Antibody recognition of an XRE-family helix-turn-helix protein

The target is a DNA-binding transcriptional regulator from Bacteroidota with an XRE-family helix-turn-helix domain.

Target sequence: MNRIRVVLAELNVKNKWLADKLGKNQATVSQWCNNARQPSVETLFDIAEVLEVDVRMLLVSSKENG

Starting antibody Fv, numbered sequentially along each chain: VH: QVQLVQSGAEVKKPGSSVKVSCKASGGTISIHLVSWVRQAPGQGLEWMGWIFAFLDYANYAQKFQGRVIITADESSNTAYMELNSLKSEDTAVYYCAKGADYDSSYRIPPLIGYFAIWGQGTMVTVSS VL: DIVLTQTPLSLPVSLGDQASISCRSSQSHLESNGKLYIHWYLQKPGQSPKLLIYKDSNRASGVPDRFSGSGSGTDFTLKISRVEAEDLGVYFCSQTYGWRSVTFGAGTKLELK

Folding the sequences together gives this model.
Amino acid sequence: MNRIRVVLAELNVKNKWLADKLGKNQATVSQWCNNARQPSVETLFDIAEVLEVDVRMLLVSSKENG
Amino acid sequence: QVQLVQSGAEVKKPGSSVKVSCKASGGTISIHLVSWVRQAPGQGLEWMGWIFAFLDYANYAQKFQGRVIITADESSNTAYMELNSLKSEDTAVYYCAKGADYDSSYRIPPLIGYFAIWGQGTMVTVSS
Amino acid sequence: DIVLTQTPLSLPVSLGDQASISCRSSQSHLESNGKLYIHWYLQKPGQSPKLLIYKDSNRASGVPDRFSGSGSGTDFTLKISRVEAEDLGVYFCSQTYGWRSVTFGAGTKLELK
Repeated sequence: MNRIRVVLAELNVKNKWLADKLGKNQATVSQWCNNARQPSVETLFDIAEVLEVDVRMLLVSSKENG
Repeated sequence: QVQLVQSGAEVKKPGSSVKVSCKASGGTISIHLVSWVRQAPGQGLEWMGWIFAFLDYANYAQKFQGRVIITADESSNTAYMELNSLKSEDTAVYYCAKGADYDSSYRIPPLIGYFAIWGQGTMVTVSS
Repeated sequence: DIVLTQTPLSLPVSLGDQASISCRSSQSHLESNGKLYIHWYLQKPGQSPKLLIYKDSNRASGVPDRFSGSGSGTDFTLKISRVEAEDLGVYFCSQTYGWRSVTFGAGTKLELK
């Protein structure tokens, strides 16, 4: 699970802008935002770098209780 | 404040392996991003790689790719660095290090590659 | 592969002097797709390195304001406005390329004349 859609909304960033920065098409970013597809770990770090956020912000923050 | 405490000095023969531990203590903060840096006697600092324990993902400096394994055990709050096929030029002090933790802001990420907190260092001597 | 060249390798000073240490990078901030930052560390004899400056010019917690970092492009400088005895040791610059890599300079030894 990722929180990319939530973070983009909080930053007021469009899917197209992120896609352009990463060299990806907008459909790929849309699939990430709907959690229909997960980015690779390296892509998560690239997303975090471009958005200037902690990579953990892009991930489900709830820890398993056990 | 987070403190990083490393395992003790080791003397190794060429061809063997060493595994150095780095335990975070001084609070409830877990090791989730830890780098390893070494320093040969009288020499400069050399970054080896890091681990992001949250995703069990390690990234290695090109020079050490294939010889180093960096791991973490979240239950013991400990990171490990294992260096294989030791040679005399691997004689060095090995440090674990981490960046400052950012709390509620999350808008200013901790940079992976700058180190606010360092372990005390572990001397590894490789000699015949 | 980023190469950092520090000059000088040794810097003899008297207490109270100004000191200036240079770090030149083989790769410019302006030419990178990722974030490129310079950081500065001091290592005193027998101790672990200590962070002084991060992200080019920000002083780390507890670092006196006599330390300042500046620079752009490929050229970066650490300045000490009045050297004190506790400032002696080896200074390392470091450059990070986002999450991908970390490089250190060879070090500059700040020592008494």

All structures and binding outcomes described here are computed predictions, not measurements.

The first variant combines heavy I31->D and R107->Y with light E31->S and N33->Y, and the predicted effect on binding is favorable. Heavy D31 forms a salt bridge and a backbone hydrogen bond with target R56, where isoleucine has no stable contact. Light Y33 packs against target L22, D46, E49 and V50, a surface the shorter asparagine does not steadily engage. Heavy position 107 gives up its contact with target L11, and light position 31 has no lasting partner in either form. The aspartate and light Y33 are the likeliest contributors, although this variant cannot separate them. It becomes the reference, the best design so far and the basis for further substitutions.

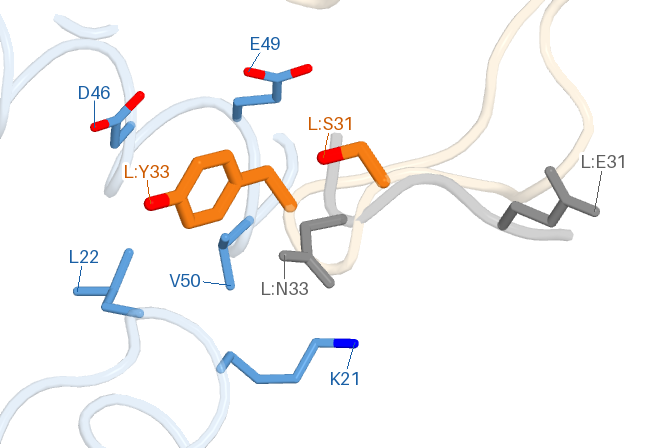
Light N33->Y and E31->S with target K21, L22, D46, E49 and V50, the old binder laid onto the new pose; old side chains are gray, new ones orange and target residues blue. Throughout, dashed lines are the polar contacts of just the one model drawn; some don't hold up in repeat predictions, and the text doesn't count them.

With heavy F52->L and L111->R, the antibody is predicted to grip the target far less well. In the reference, heavy F52 lies against target F45, V55 and R56, while heavy L111 makes no consistent contact. The variant cannot be placed reliably on the target. Leucine may be too small to replace the aromatic ring, but the added charge could also be responsible. Neither substitution is kept.

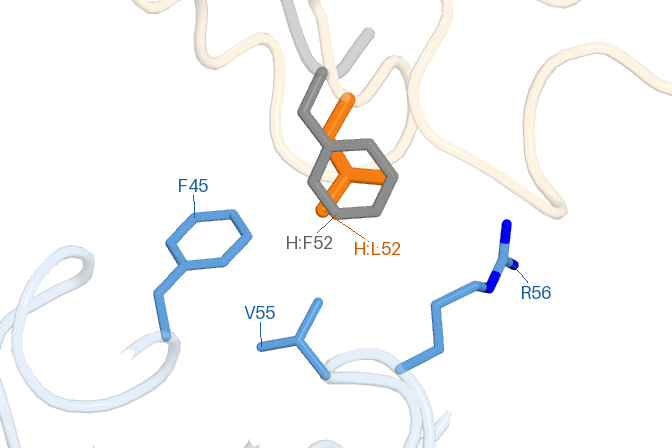
Heavy F52->L with target F45, V55 and R56.

Within the antibody, heavy A100->L and light I38->Q together increase the predicted affinity. Neither position steadily touches the target, before or after. Elsewhere, heavy F54 gains target V60, and heavy Y106 packs against target D54 and forms a hydrogen bond between their backbones, while heavy L55 leaves target F45. The effect is presumably indirect, perhaps through the way the loops are supported. This variant becomes the reference.

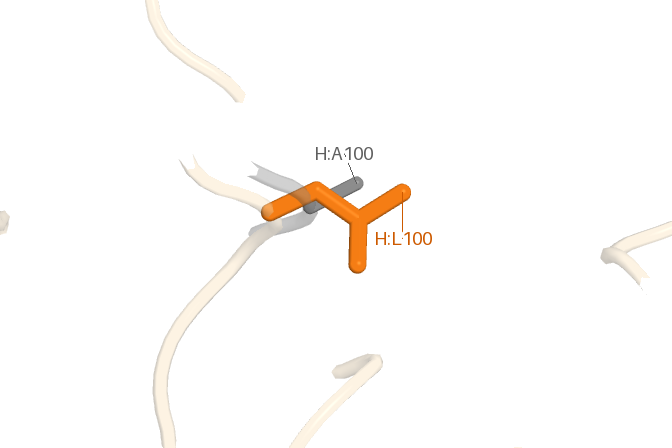
Heavy A100->L, with no target residue near enough to draw.

For heavy Y106->G, the computed verdict on binding is unfavorable. The tyrosine spreads across target D54, R56, M57, V60 and S62, and glycine retains neither this packing nor the backbone hydrogen bond to target D54. Heavy Y107 also loses target M57, and light K35 loses target E49. Removing the ring takes away a broad contact surface and may leave the loop more flexible. The reference keeps its tyrosine.

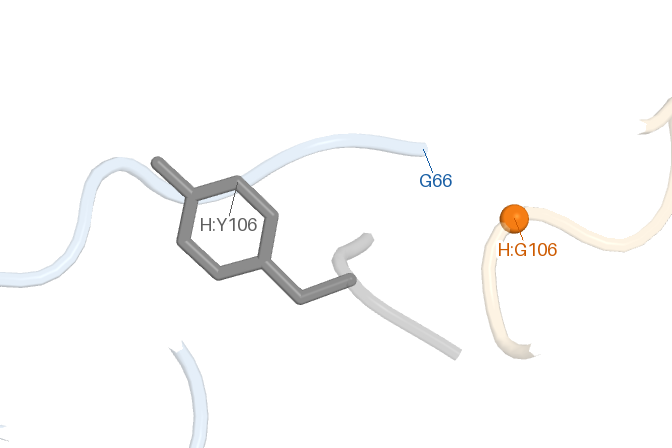
Heavy Y106->G with target G66, the old binder laid onto the new pose.

If the antibody takes on heavy D31->Y and L55->E, its engagement with the target is expected to be severely impaired. The substitutions remove the carboxylate that pairs with target R56 and put a charge in place of the leucine resting on target L59. Either could be costly, since one breaks an ion pair and the other brings a strongly hydrated group to a nonpolar surface. No dependable model of the complex emerges to distinguish them, and the reference stands.

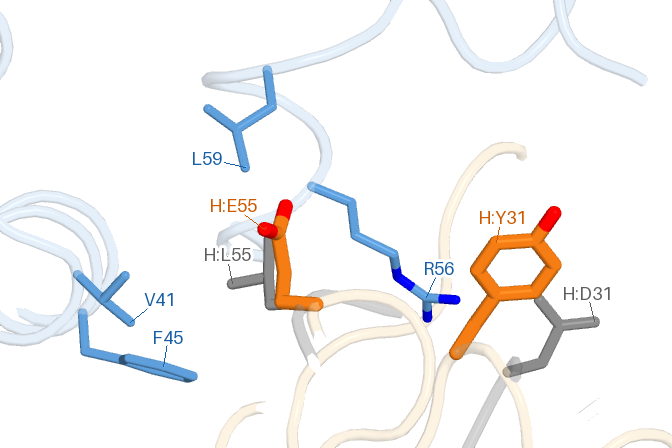
Heavy L55->E and D31->Y with target V41, F45, R56 and L59, the variant laid onto the earlier pose.

In the heavy D31->N variant, the modelled hold on the target is weaker. Asparagine has nearly the shape of aspartate but is neutral, so the salt bridge with target R56 becomes an ordinary hydrogen bond. Heavy Y106 also loses its packing against target D54 and R56, and heavy Y107 its hydrogen bond to target E10. So close a comparison suggests that the negative charge itself matters. Aspartate is retained.

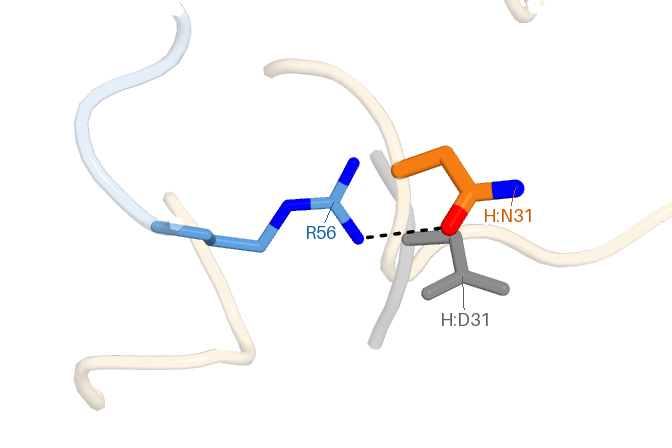
Heavy D31->N with target R56.

The next substitution is heavy F54->L, and its predicted effect on binding is unfavorable. Phenylalanine lies against target R56 and V60, whereas leucine only grazes target R56 and L59. Heavy L55 and I112 gain contacts with target V41 and F45, respectively, but heavy Y57 loses target F45 and heavy Y106 loses target D54. Hydrophobicity alone seems insufficient here, and the reach and flat face of the ring probably count. The reference is unchanged.

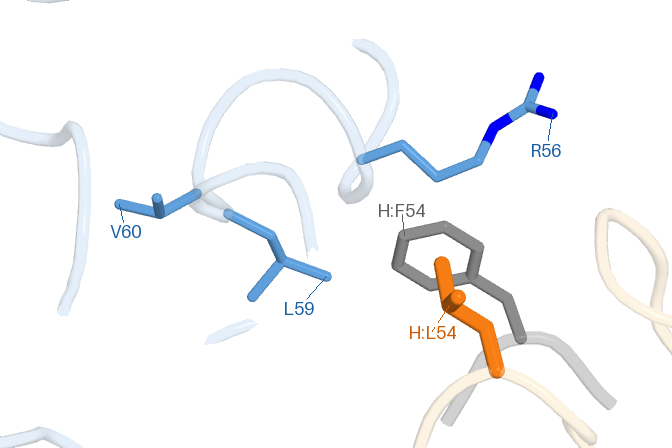
Heavy F54->L with target R56, L59 and V60.

With light Y33->N, a return to the starting residue, the antibody is predicted to grip the target less well. The tyrosine covers target L22, D46 and V50 and forms a hydrogen bond to that aspartate. Asparagine merely brushes target K21 and E49. This reversal isolates one substitution from the first variant and supports its value, probably because tyrosine offers both a ring for the nonpolar side chains and a hydroxyl for the acid. Light Y33 stays.

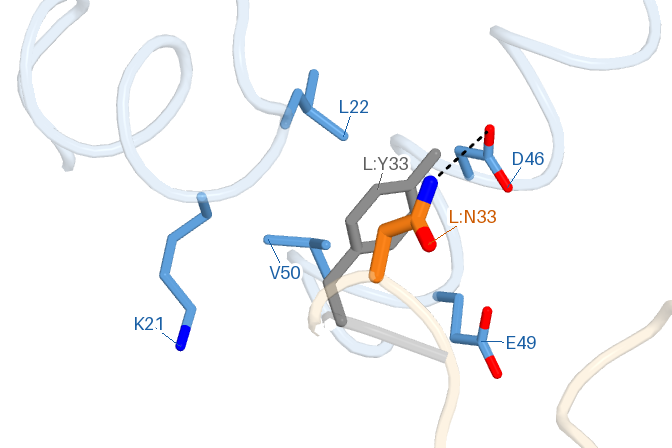
Light Y33->N with target K21, L22, D46, E49 and V50.

Within the heavy chain, S105->Y, I108->R and G113->Q together raise the computed affinity. Heavy I108 has only a marginal contact with target D54, whereas the arginine packs against target D54 and M57 and makes a backbone-to-backbone hydrogen bond with the former. It also brings a positive charge near target R56, a repulsion that is apparently tolerated. Heavy position 105 keeps its backbone hydrogen bond to target S62, and heavy position 113 remains without a stable partner. Heavy L33 gains target F45 and heavy P110 gains target E52 and V53, while heavy Y57 releases target F45 and heavy Y106 releases target D54. No single substitution can be credited, and all three enter the reference.

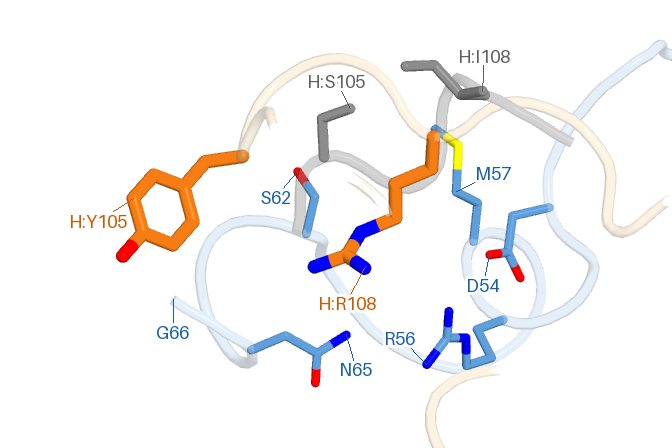
Heavy I108->R and S105->Y with target D54, R56, M57, S62, N65 and G66.

For heavy S30->R with L55->K, the predicted verdict on binding is strongly unfavorable. In the reference, heavy S30 just reaches target R56 and heavy L55 rests on target L59. The variant has no trustworthy bound arrangement, but arginine could repel target R56, and lysine may suit the nonpolar surface poorly. Both charges at heavy position 55 have now accompanied large losses, though each time alongside another substitution. The pair is discarded.

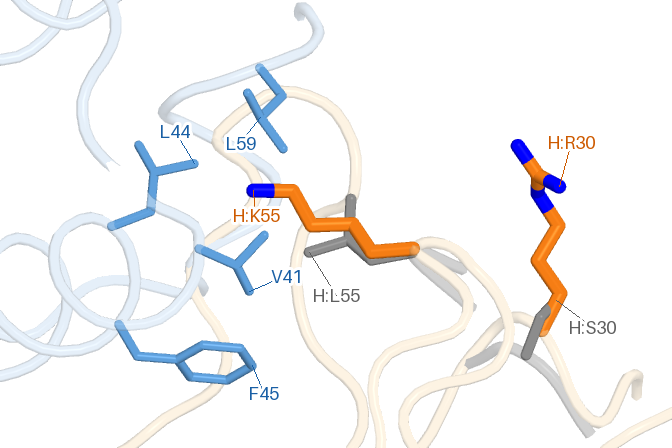
Heavy L55->K and S30->R with target V41, L44, F45 and L59, the variant laid onto the earlier pose.

If the antibody takes on heavy F52->M and R108->T, its engagement is predicted to be greatly impaired. Methionine keeps the contact with target V55 but loses those that the ring makes with target F45 and R56. Threonine preserves none of the arginine's contacts with target D54 and M57. The antibody shifts: heavy L55 and Y57 meet target F45 as heavy L33 leaves it, heavy D31 packs against target R56, and packing on target L59 and V60 is lost. This again suggests a preference for an aromatic ring at heavy position 52, without isolating it. The reference stands.

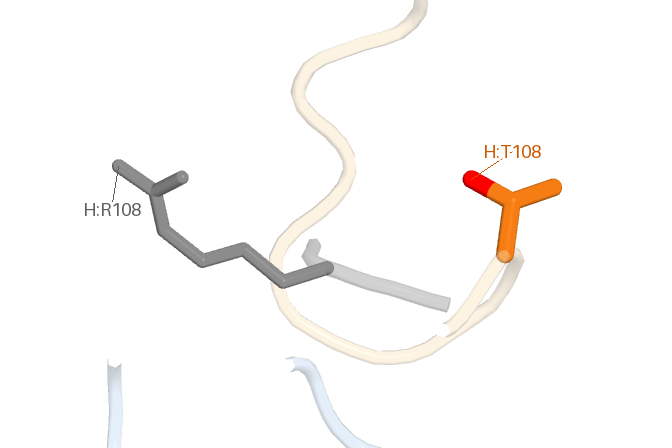
Heavy R108->T, the old binder laid onto the new pose, with no target residue near enough to draw.

In the variant with heavy P110->W and light G98->R, the modelled hold is much weaker. The proline sits against target E52 and V53, whereas tryptophan meets target D54 instead. Light R98 forms salt bridges with target D46 and E49, where glycine scarcely reaches the latter. However, the antibody moves. Heavy Y57 gains target F45 and light Y33 gains target K21, but heavy L33, F54 and R108 lose target F45, V60 and M57, respectively. The added bulk may disturb the overall fit by more than the new ion pairs repay. Neither substitution is carried forward.

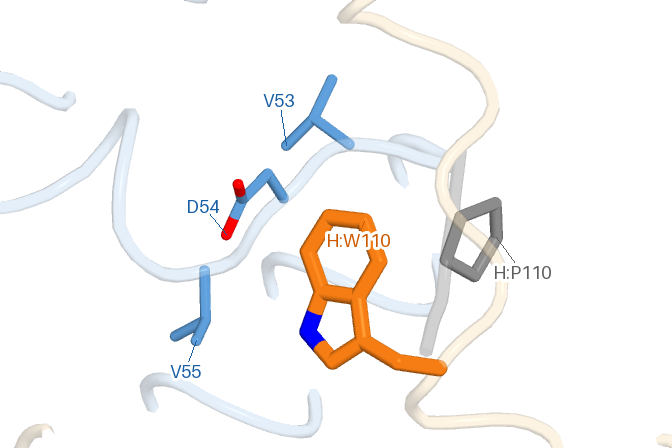
Heavy P110->W with target V53, D54 and V55, the old binder laid onto the new pose.

The next variant pairs heavy D31->E with Y102->M, and the computed effect on binding is unfavorable. The aspartate makes a backbone hydrogen bond to target R56, which glutamate hardly touches. Heavy position 102 has no persistent contact in either form. Heavy L55, Y57 and L111 replace heavy L33 on target F45, and packing against target L59 and V60 is lost. The length of the acid may matter as well as its charge, although an indirect effect of the methionine cannot be excluded. The reference is retained.

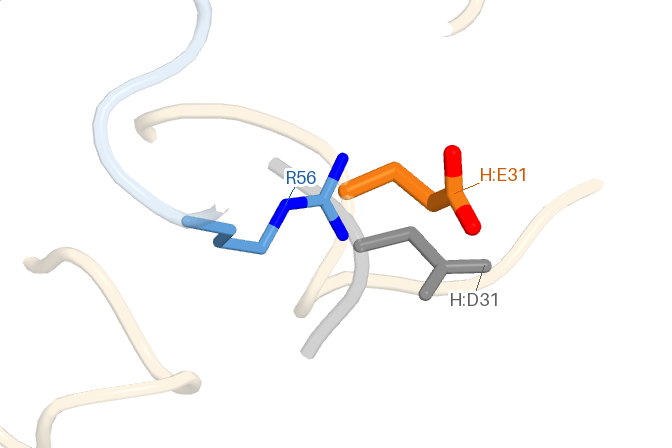
Heavy D31->E with target R56.

With heavy P109->N, the antibody is predicted to grip the target better. The proline only skims target V53 and D54, and asparagine makes no stable contact, so this position's own contacts do not explain the result. Heavy L55 and Y57 settle onto target F45 as heavy L33 leaves it, and heavy P110 gains target D54. The backbone hydrogen bonds from heavy D31 to target R56 and from heavy R108 to target D54 are lost. Relieving the constraint of proline may let the loop sit more comfortably. This variant becomes the reference.

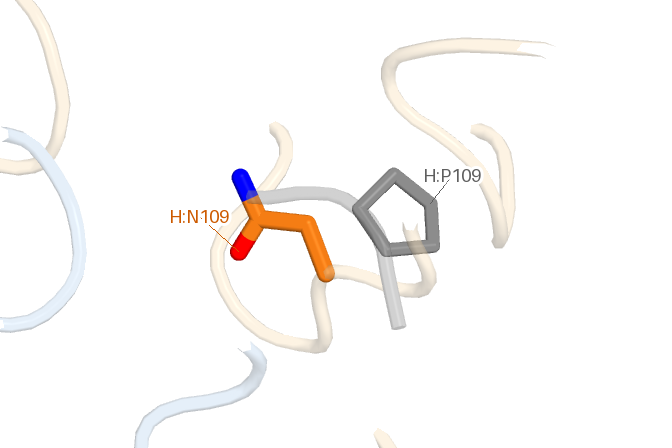
Heavy P109->N, the old binder laid onto the new pose, with no target residue near enough to draw.

Within the antibody, heavy D31->N, R108->V and Y107->L together with light S32->K lower the predicted affinity. Heavy N31 packs against target R56 and forms a hydrogen bond to it, but the salt bridge is gone. Heavy L107 loses the tyrosine's packing against target E52 and V53. Heavy V108 removes the like charge near target R56 and makes only a glancing contact with target D54. Light K32 packs against target K21 and L22, where serine just reaches the former, and light Y33 gains a hydrogen bond to the backbone of target L22. These gains apparently fail to offset the losses, of which only heavy D31->N has been examined alone. None of the four is kept.

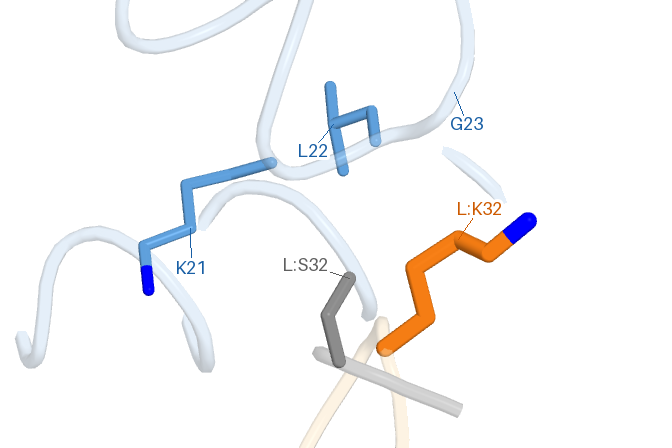
Light S32->K with target K21, L22 and G23.

For light W99->Y, the computed verdict on binding is about neutral. Tryptophan covers target E42, F45 and E49, with hydrogen bonds to target D46 and E49. Tyrosine covers target F45, A48 and E49 and bonds to the backbone of target V53. The antibody repositions, giving heavy D101 salt bridges with target R56 and K63 and heavy D31 a backbone hydrogen bond to target R56. In exchange, heavy P110 loses target D54 and heavy L111 loses target F45 and V55. The two arrangements appear to balance, and the reference keeps tryptophan.

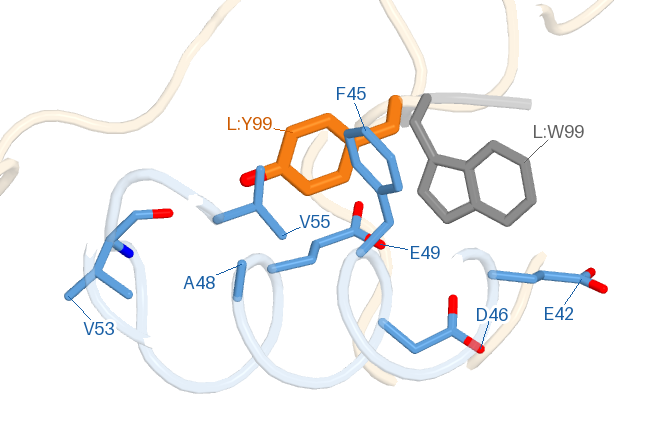
Light W99->Y with target E42, F45, D46, A48, E49, V53 and V55.

If the antibody takes on heavy W50->F, its engagement is expected to be roughly preserved. Tryptophan packs against target F45, which the smaller ring only just reaches. Several other antibody side chains surround that residue, which may explain the tolerance. The reference is unchanged.

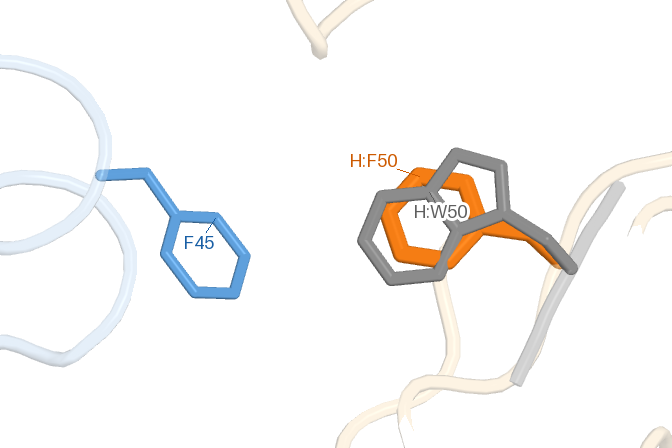
Heavy W50->F with target F45.

The best design overall is the reference established by heavy P109->N, which is predicted to bind far better than the starting antibody and has a confidently modelled interface. It also carries heavy I31->D, A100->L, S105->Y, R107->Y, I108->R and G113->Q, and light E31->S, N33->Y and I38->Q.

Final sequence: VH: QVQLVQSGAEVKKPGSSVKVSCKASGGTISDHLVSWVRQAPGQGLEWMGWIFAFLDYANYAQKFQGRVIITADESSNTAYMELNSLKSEDTAVYYCAKGLDYDSYYYRNPLIQYFAIWGQGTMVTVSS VL: DIVLTQTPLSLPVSLGDQASISCRSSQSHLSSYGKLYQHWYLQKPGQSPKLLIYKDSNRASGVPDRFSGSGSGTDFTLKISRVEAEDLGVYFCSQTYGWRSVTFGAGTKLELK

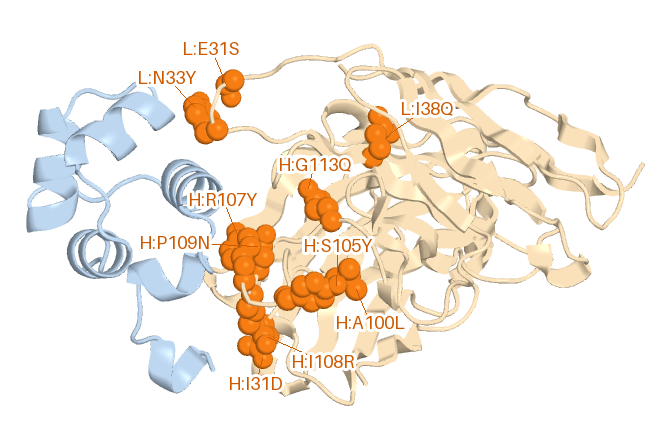
The whole final complex, with the target pale blue, the antibody pale orange and side chains that differ from the start as orange spheres.

The predictions favor a binder that covers target F45, V55 and L59 with aromatic and aliphatic side chains while pairing with the charges around them. Phenylalanine at heavy 52 and leucine at heavy 55 serve this center, supported by heavy W50, Y57 and L111. Target R56 is best met by aspartate at heavy 31 and a phenylalanine ring at heavy 54. Around target L22 and D46, the models favor tyrosine at light 33, with light R100 supplying a salt bridge to the acid. Heavy Y107 and P110 cover the target loop from E52 to D54, light K35 pairs with target E52, and tyrosine is preferred to glycine at heavy 106. Smaller aromatic rings are tolerated at heavy 50 and light 99, and residues without a stable contact, such as heavy N109, can still improve predicted binding. The predictions argue against neutralizing heavy D31 or removing the rings at heavy 54, heavy 106 and light 33. Less certainly, because the substitutions come in pairs, they also disfavor a charge at heavy 55, a nonaromatic residue at heavy 52, a longer acid at heavy 31, and added bulk at heavy 110 and light 98 together.